The target is a RelE/ParE family toxin from a type II toxin-antitoxin system of Cytophagales, possibly one domain of the full protein.

Target sequence: MNYDVILSDGFKRKFKSLSKKYRSLNGELAELISSLEENPNQGTSLGQRCYKIRLSIRSKSTGKSGGARIITYVVTEDEQVILLTIYDKKDKANLEPGELDQLLNDSAE

The site spans the N-terminal strand around Asp4 to Leu7 and helical surface from Lys12 to Glu37, mixing hydrophobic and charged side chains. The binder is a 125-residue nanobody, numbered sequentially rather than by an antibody scheme.

Starting binder: QVQLQESGGGTVQPGGSLKLSCSAAPESFSSLQTMGWFRQAPGQEREFVAGIFLSLGITYYADSVKGRFTISRDNAMNAVYLQMNSVKAEDTAVYYCAARKTYSSGLGGPGKAYWGQGTQVTVSS

In silico complex, binder last:
Amino acid sequence: MNYDVILSDGFKRKFKSLSKKYRSLNGELAELISSLEENPNQGTSLGQRCYKIRLSIRSKSTGKSGGARIITYVVTEDEQVILLTIYDKKDKANLEPGELDQLLNDSAE
Amino acid sequence: QVQLQESGGGTVQPGGSLKLSCSAAPESFSSLQTMGWFRQAPGQEREFVAGIFLSLGITYYADSVKGRFTISRDNAMNAVYLQMNSVKAEDTAVYYCAARKTYSSGLGGPGKAYWGQGTQVTVSS
Repeated sequence: MNYDVILSDGFKRKFKSLSKKYRSLNGELAELISSLEENPNQGTSLGQRCYKIRLSIRSKSTGKSGGARIITYVVTEDEQVILLTIYDKKDKANLEPGELDQLLNDSAE
Repeated sequence: QVQLQESGGGTVQPGGSLKLSCSAAPESFSSLQTMGWFRQAPGQEREFVAGIFLSLGITYYADSVKGRFTISRDNAMNAVYLQMNSVKAEDTAVYYCAARKTYSSGLGGPGKAYWGQGTQVTVSS
């Protein structure tokens, strides 16, 4: 049984912004979505059924590789994985206190 | 209920081109996140051809069609298209439009996607 992948509105906005900077991001996301359908529990657990997944990405302006982070939420009872947010590790090391709760709250809509 | 209307099938010579279309009613189309095309040749399983994540505009393809087929969307017409170029005999199949309200690179299994009736593409000399 495969999981459905849902992209939150917040994820979509941040992804569009980041994809302008990183040429490989679209391909990486497509591959990740395919992988999550079969294995929803990827990455480092953050508790609350959320995970942090690392993506390698390459800058359009410099060509140098970097890292992006995707936060997921696994809803096993609905067989869904929700992509909550994406960020450049250069811009953000960790989620702020309370941010995970806010992301979960926003995705409930 | 999402109803998908396919068109554009027919007979084409090897090396030729054909454009398939798949549309939905405006209110249905706005609820869709992924659309794409599958195909089924006689005696074979239905196989993925091309897909698009509608709100992101990201396209992805089966290896067998990369560089030859292009999927695109037209939000004004509530439709997606499959431009088939450099067609080969092995492209002969019934082509099915598929859509989902969720993001899925394979458009999910049976029962999780909306399917069109299919349109026949025949590549013959």

All structures and binding effects here come from computation, not measurement. Each round mutates the parent, the best design so far. Mutated residues always belong to the binder.

## Round 1

What's the likely effect of Leu56Phe with Ser104Asp?

Prediction: likely a loss in binding. The mutations enlarge a hydrophobic side chain in CDR2 and add negative charge to CDR3. Neither the starting design nor this variant docks convincingly, so contacts cannot explain the loss.

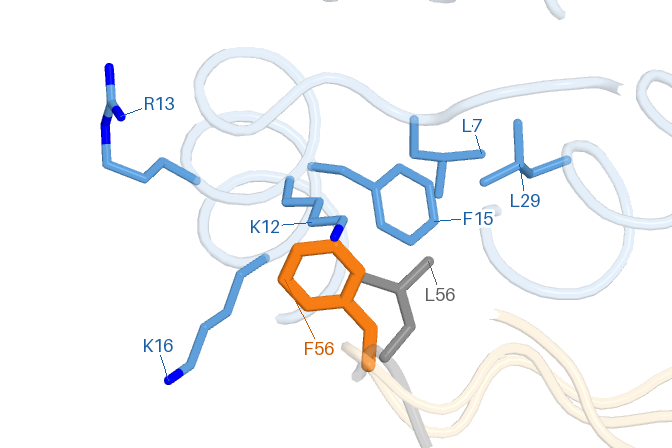
Leu56Phe near target Lys12, Phe15 and Lys16, with the old side chain gray, the new one orange and target residues blue. These views use one predicted model apiece and draw its polar contacts as dashes; some don't hold up in repeat predictions, and the text doesn't count them.

## Round 2

Could Ser105Asp give the binder a tighter hold?

Prediction: no, a looser hold. This puts an acid in place of a small, neutral CDR3 residue, and the binder's placement stays uncertain.

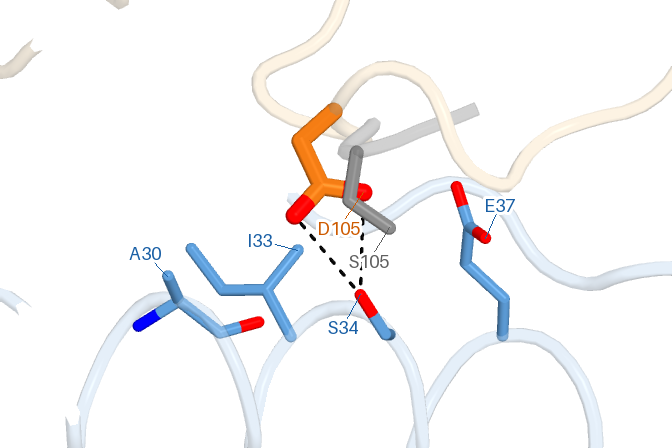
Ser105Asp with target Ala30, Ile33 and Glu37.

## Round 3

Does Leu56Gln with Thr102Phe reduce binding?

Prediction: yes, it reduces it. CDR2 becomes more polar and CDR3 gains an aromatic ring, but no reliable complex emerges.

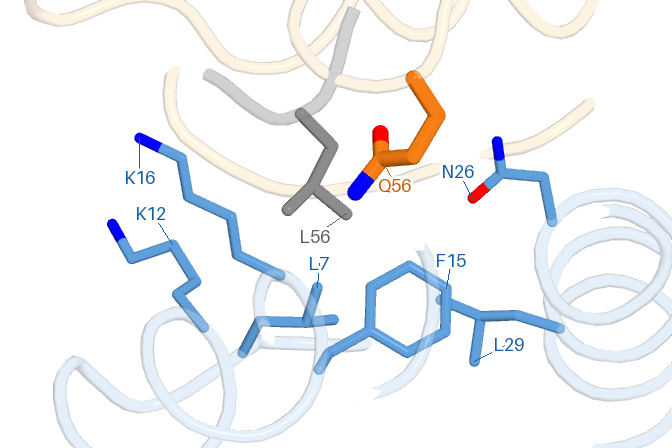
Leu56Gln with target Leu7, Lys12 and Phe15.

## Round 4

With Arg100Lys and Tyr103Lys, would the binder hold on more firmly?

Prediction: no, less firmly. Two lysines in CDR3 add one net positive charge and cost a ring. The binding mode remains unresolved.

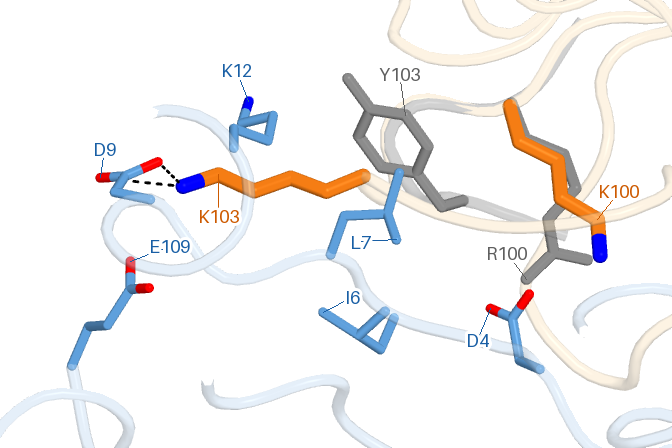
Arg100Lys and Tyr103Lys near target Asp4, Ile6 and Leu7, with the old binder laid onto the new pose.

## Round 5

Does Phe53Gly with Leu56Ser reduce affinity?

Prediction: yes, it lowers it. CDR2 gives up two hydrophobic side chains, though without dependable docking we cannot tell which matters.

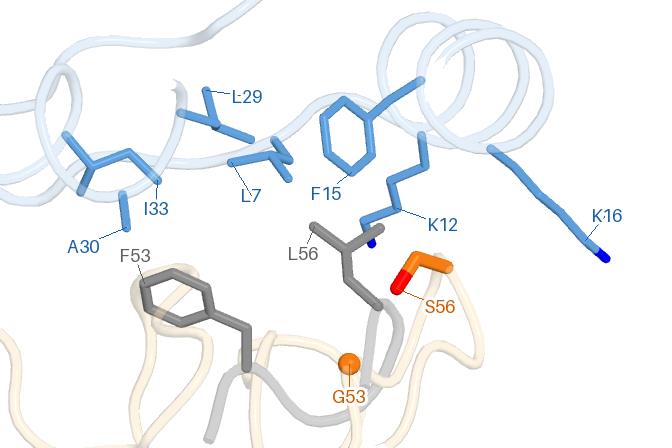
Phe53Gly and Leu56Ser with target Leu7, Phe15 and Ile33.

## Round 6

If we swap in Phe53Ala and Arg100Asn, does the binder hold on any differently?

Prediction: yes, its hold weakens. Removing a CDR2 ring and a CDR3 charge again leaves no trustworthy contacts to interpret.

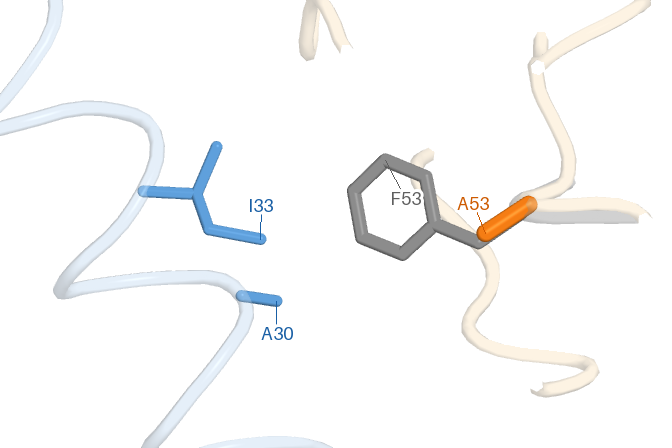
Phe53Ala with target Ala30 and Ile33.

## Round 7

What's the likely effect of Phe53Tyr?

Prediction: likely no real change. The tyrosine, just a hydroxyl larger, can now be placed against target Ala30 and Ile33, but this brings no advantage. The starting design remains the parent.

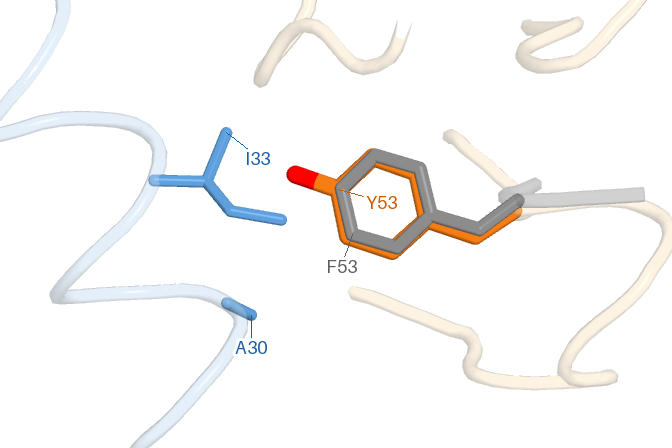
Phe53Tyr with target Ala30 and Ile33.

## Round 8

Could Ser104Met tighten the binder's hold?

Prediction: no, it loosens it. A longer, greasier side chain in CDR3 leaves the docking in doubt and the loss unexplained.

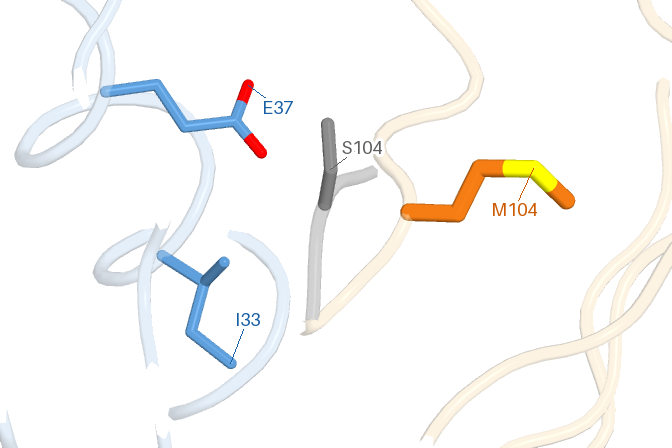
Ser104Met with target Ile33 and Glu37.

## Round 9

Does Tyr103His with Ser105Phe reduce binding?

Prediction: no, it greatly increases it. Where the parent has no settled position, CDR3 now has clear partners. His103 forms a backbone-to-backbone hydrogen bond with target Val5, as neighboring strands do, and both rests against Leu7 and hydrogen-bonds to its backbone. Phe105 covers target Ala30, while its backbone bonds to Glu37.

Histidine plausibly suits a strand edge, where polar backbone lies beside hydrophobic side chains, and phenylalanine suits the nonpolar helix patch. The credit belongs to the pair, and both carry forward.

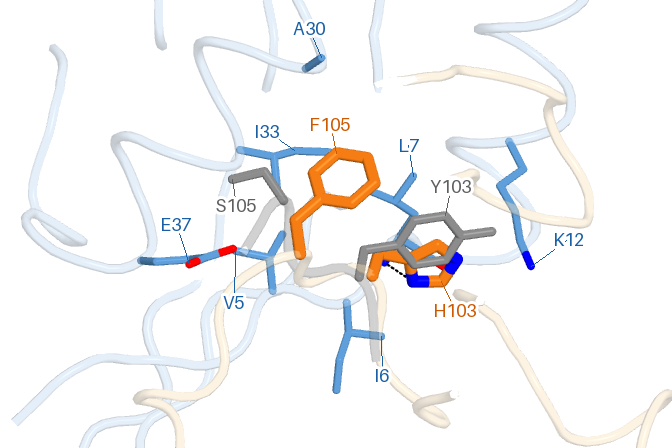
Tyr103His and Ser105Phe with target Val5, Leu7, Ala30 and Glu37.

## Round 10

With Ser55Asp and Leu56Met, would the binder hold on more firmly?

Prediction: yes, far more firmly. In CDR2, Ser55 only grazes target Lys12 and Lys16, whereas Asp55 forms a salt bridge with Lys12. Leu56 lies against Lys12, Phe15 and Lys16, while Met56 reaches Leu7 and Phe15.

Charge pairing and a flexible hydrophobic fit may both help. Binder Phe105 also gains target Ile33, although His103 loses its Leu7 hydrogen bond and Ser104 its packing against Glu37. Both mutations join the parent.

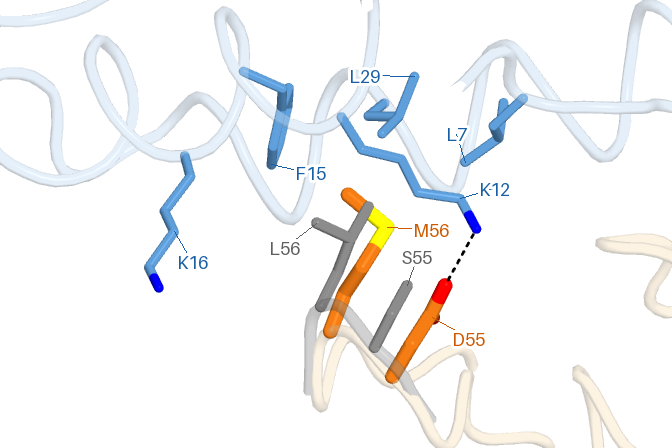
Ser55Asp and Leu56Met with target Leu7, Lys12 and Phe15.

## Round 11

Does Ile58Asp reduce affinity?

Prediction: yes, sharply. Ile58 in CDR2 sits against target Phe15 and Asn26. Aspartate adds a hydrogen bond to Asn26 but leaves Phe15. Binder Met56 also slips from Leu7 and Phe15 toward Lys12, and Tyr60 loses a hydrogen bond to target Glu31. The new polar contact apparently cannot repay the disrupted hydrophobic cluster, so Ile58 stays.

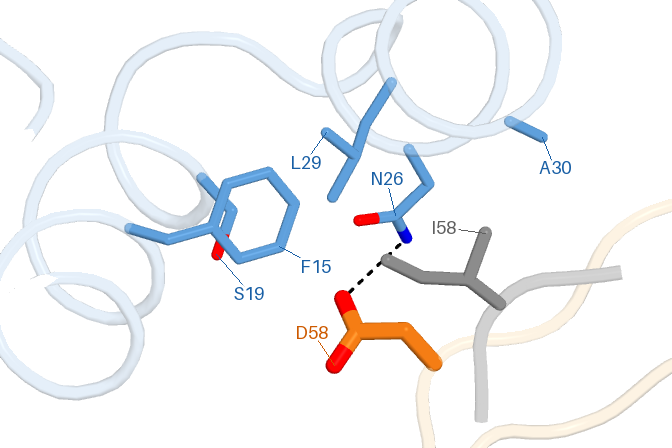
Ile58Asp with target Phe15, Asn26 and Leu29.

## Round 12

If we swap in Lys101Leu, does the binder hold on any differently?

Prediction: not really; about the same as before. Neither side chain at this CDR3 position touches the target consistently. Binder Lys112 gains a salt bridge to target Asp4 while Pro110 leaves Tyr3, Asp4 and Glu79, perhaps an even trade. The parent stands.

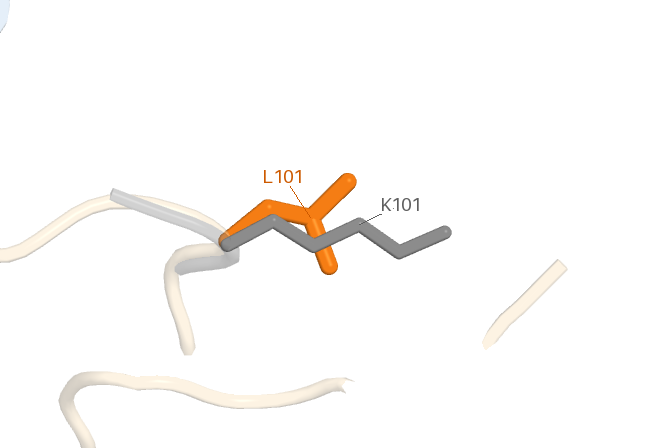
Lys101Leu, with no target residue close enough to draw.

## Round 13

What's the likely effect of Phe105Ile with Gly108Gln?

Prediction: likely a loss in binding. Ile105 keeps phenylalanine's contacts with target Ala30, Ile33 and Glu37, and Gln108, also in CDR3, leans on Asn2, which glycine merely brushes. Binder His103 regains its Leu7 hydrogen bond, but Tyr60 loses target Glu31 and Ser34. That separation from the helix may explain the decline, and the pair is dropped.

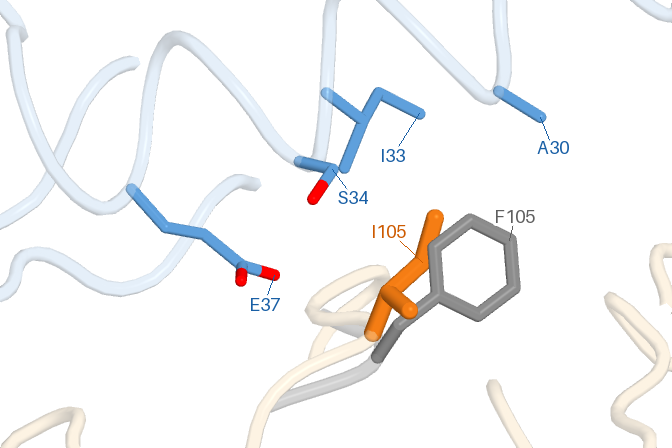
Phe105Ile with target Ala30, Ile33 and Glu37.

## Round 14

Could Ile58Leu with Gly108Tyr give a tighter hold?

Prediction: no, a much looser one. Leu58 keeps target Phe15 but loses Asn26, Tyr108 settles against Asn2, and binder Phe105 loses Ile33. Leucine's different branching may fit poorly, or the loop may need glycine's flexibility; this pair cannot separate the two. Neither is kept.

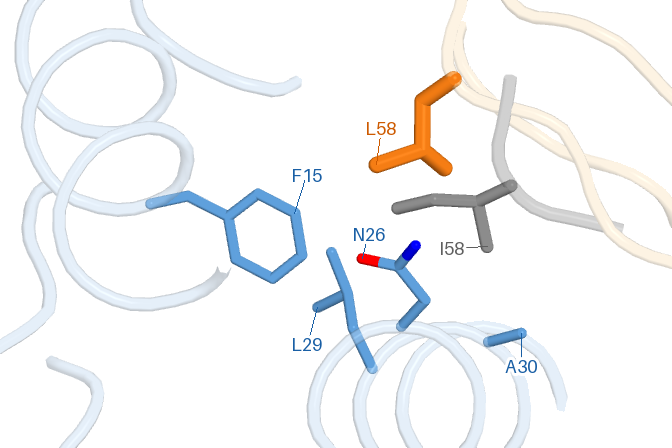
Ile58Leu with target Phe15 and Asn26.

## Round 15

Does Arg100Tyr with His103Met reduce binding?

Prediction: yes, severely. Arg100 forms a salt bridge with target Asp4, whereas Tyr100 finds no lasting partner. Met103 touches Leu7 and Ile33 but lacks histidine's backbone bond to Val5. The binder shifts, and its Ser104 also loses a hydrogen bond to Val5. Although binder Lys112 picks up Asp4, the strand seems to have lost its polar anchors. The parent is unchanged.

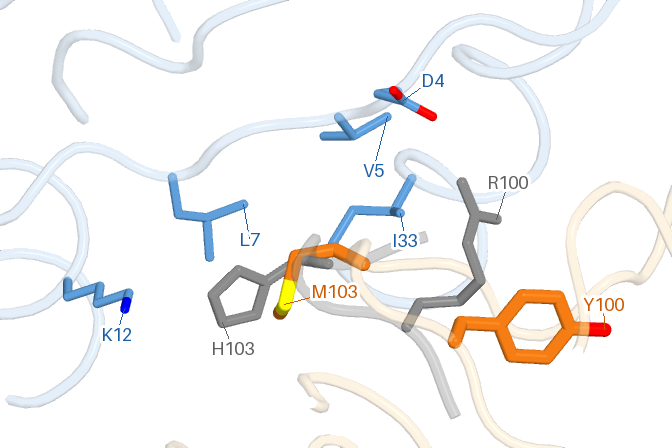
Arg100Tyr and His103Met with target Asp4, Val5 and Leu7.

## Round 16

With Phe53Leu, would the binder hold on more firmly?

Prediction: yes, more firmly. Phe53 presses on target Ile33, while Leu53 only skims Leu7 and Ile33. Meanwhile, binder His103 recovers its hydrogen bond to the Leu7 backbone and Ser104 its packing against Glu37. Leucine may leave CDR3 room to settle while retaining hydrophobic bulk that glycine and alanine lack, though those were tried only in pairs on the starting design. Leu53 carries forward.

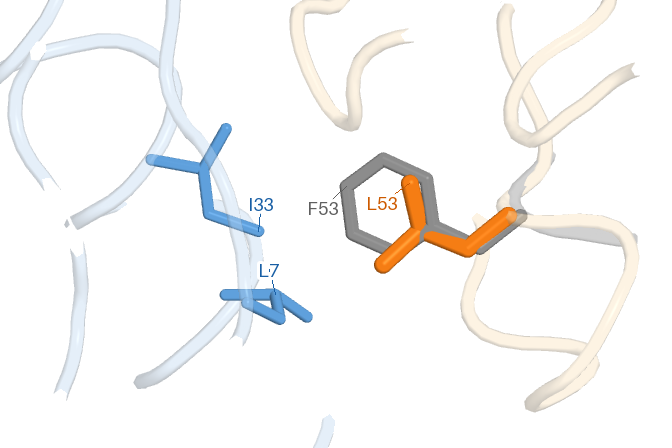
Phe53Leu with target Leu7 and Ile33.

## Round 17

Does His103Val reduce affinity?

Prediction: yes, by a large margin. Valine keeps the backbone bond to target Val5, but trades packing on Ile6 and Leu7 for Val5 and Ile33, and its side chain cannot hydrogen-bond to Leu7. Binder Ser104 loses its Val5 bond, and Met56 loses Leu7. Histidine's shape and polarity together seem to organize this region, so it stays.

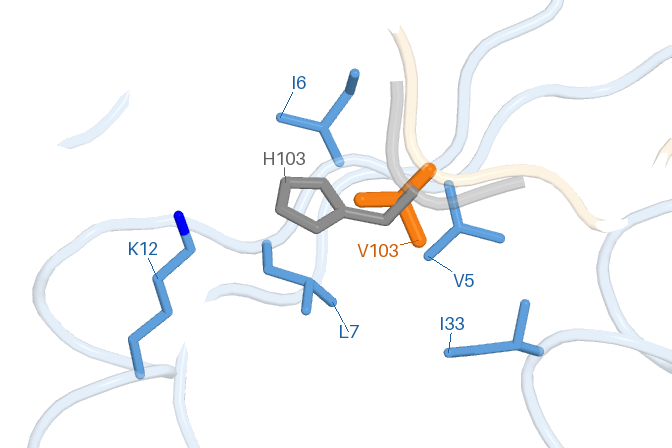
His103Val with target Val5, Ile6, Leu7 and Ile33.

## What the target wants

The best design comes from round 16 and carries Phe53Leu, Ser55Asp, Leu56Met, Tyr103His and Ser105Phe. It has a confidently modelled interface and is predicted to bind far better than the start.

Final binder: QVQLQESGGGTVQPGGSLKLSCSAAPESFSSLQTMGWFRQAPGQEREFVAGILLDMGITYYADSVKGRFTISRDNAMNAVYLQMNSVKAEDTAVYYCAARKTHSFGLGGPGKAYWGQGTQVTVSS

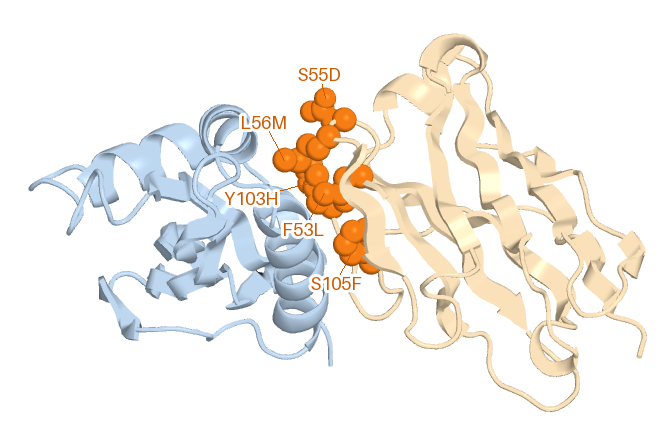
The final complex, with the target pale blue, the binder pale orange and side chains that differ from the start as orange spheres.

Along the target's strand, the predictions favor hydrogen bonds and matched charge: binder His103 and Ser104 engage the Val5 and Leu7 backbone, Arg100 pairs with Asp4, and Pro110 rests nearby. Histidine at 103 has direct support from a single mutation.

On the helices, they favor hydrophobic cover: binder Met56 and Ile58 around target Phe15, and aromatic Tyr60 and Phe105 around Ala30. At the edges, acidic binder Asp55 meets target Lys12, and the CDR3 backbone bonds to Glu37. Binder position 53 does better with leucine than with phenylalanine.

The predictions discourage aspartate at binder position 58, purely hydrophobic replacements at 103 and, less certainly, large side chains at 108, tested only in pairs. A new contact is not expected to help when it unsettles its neighbors.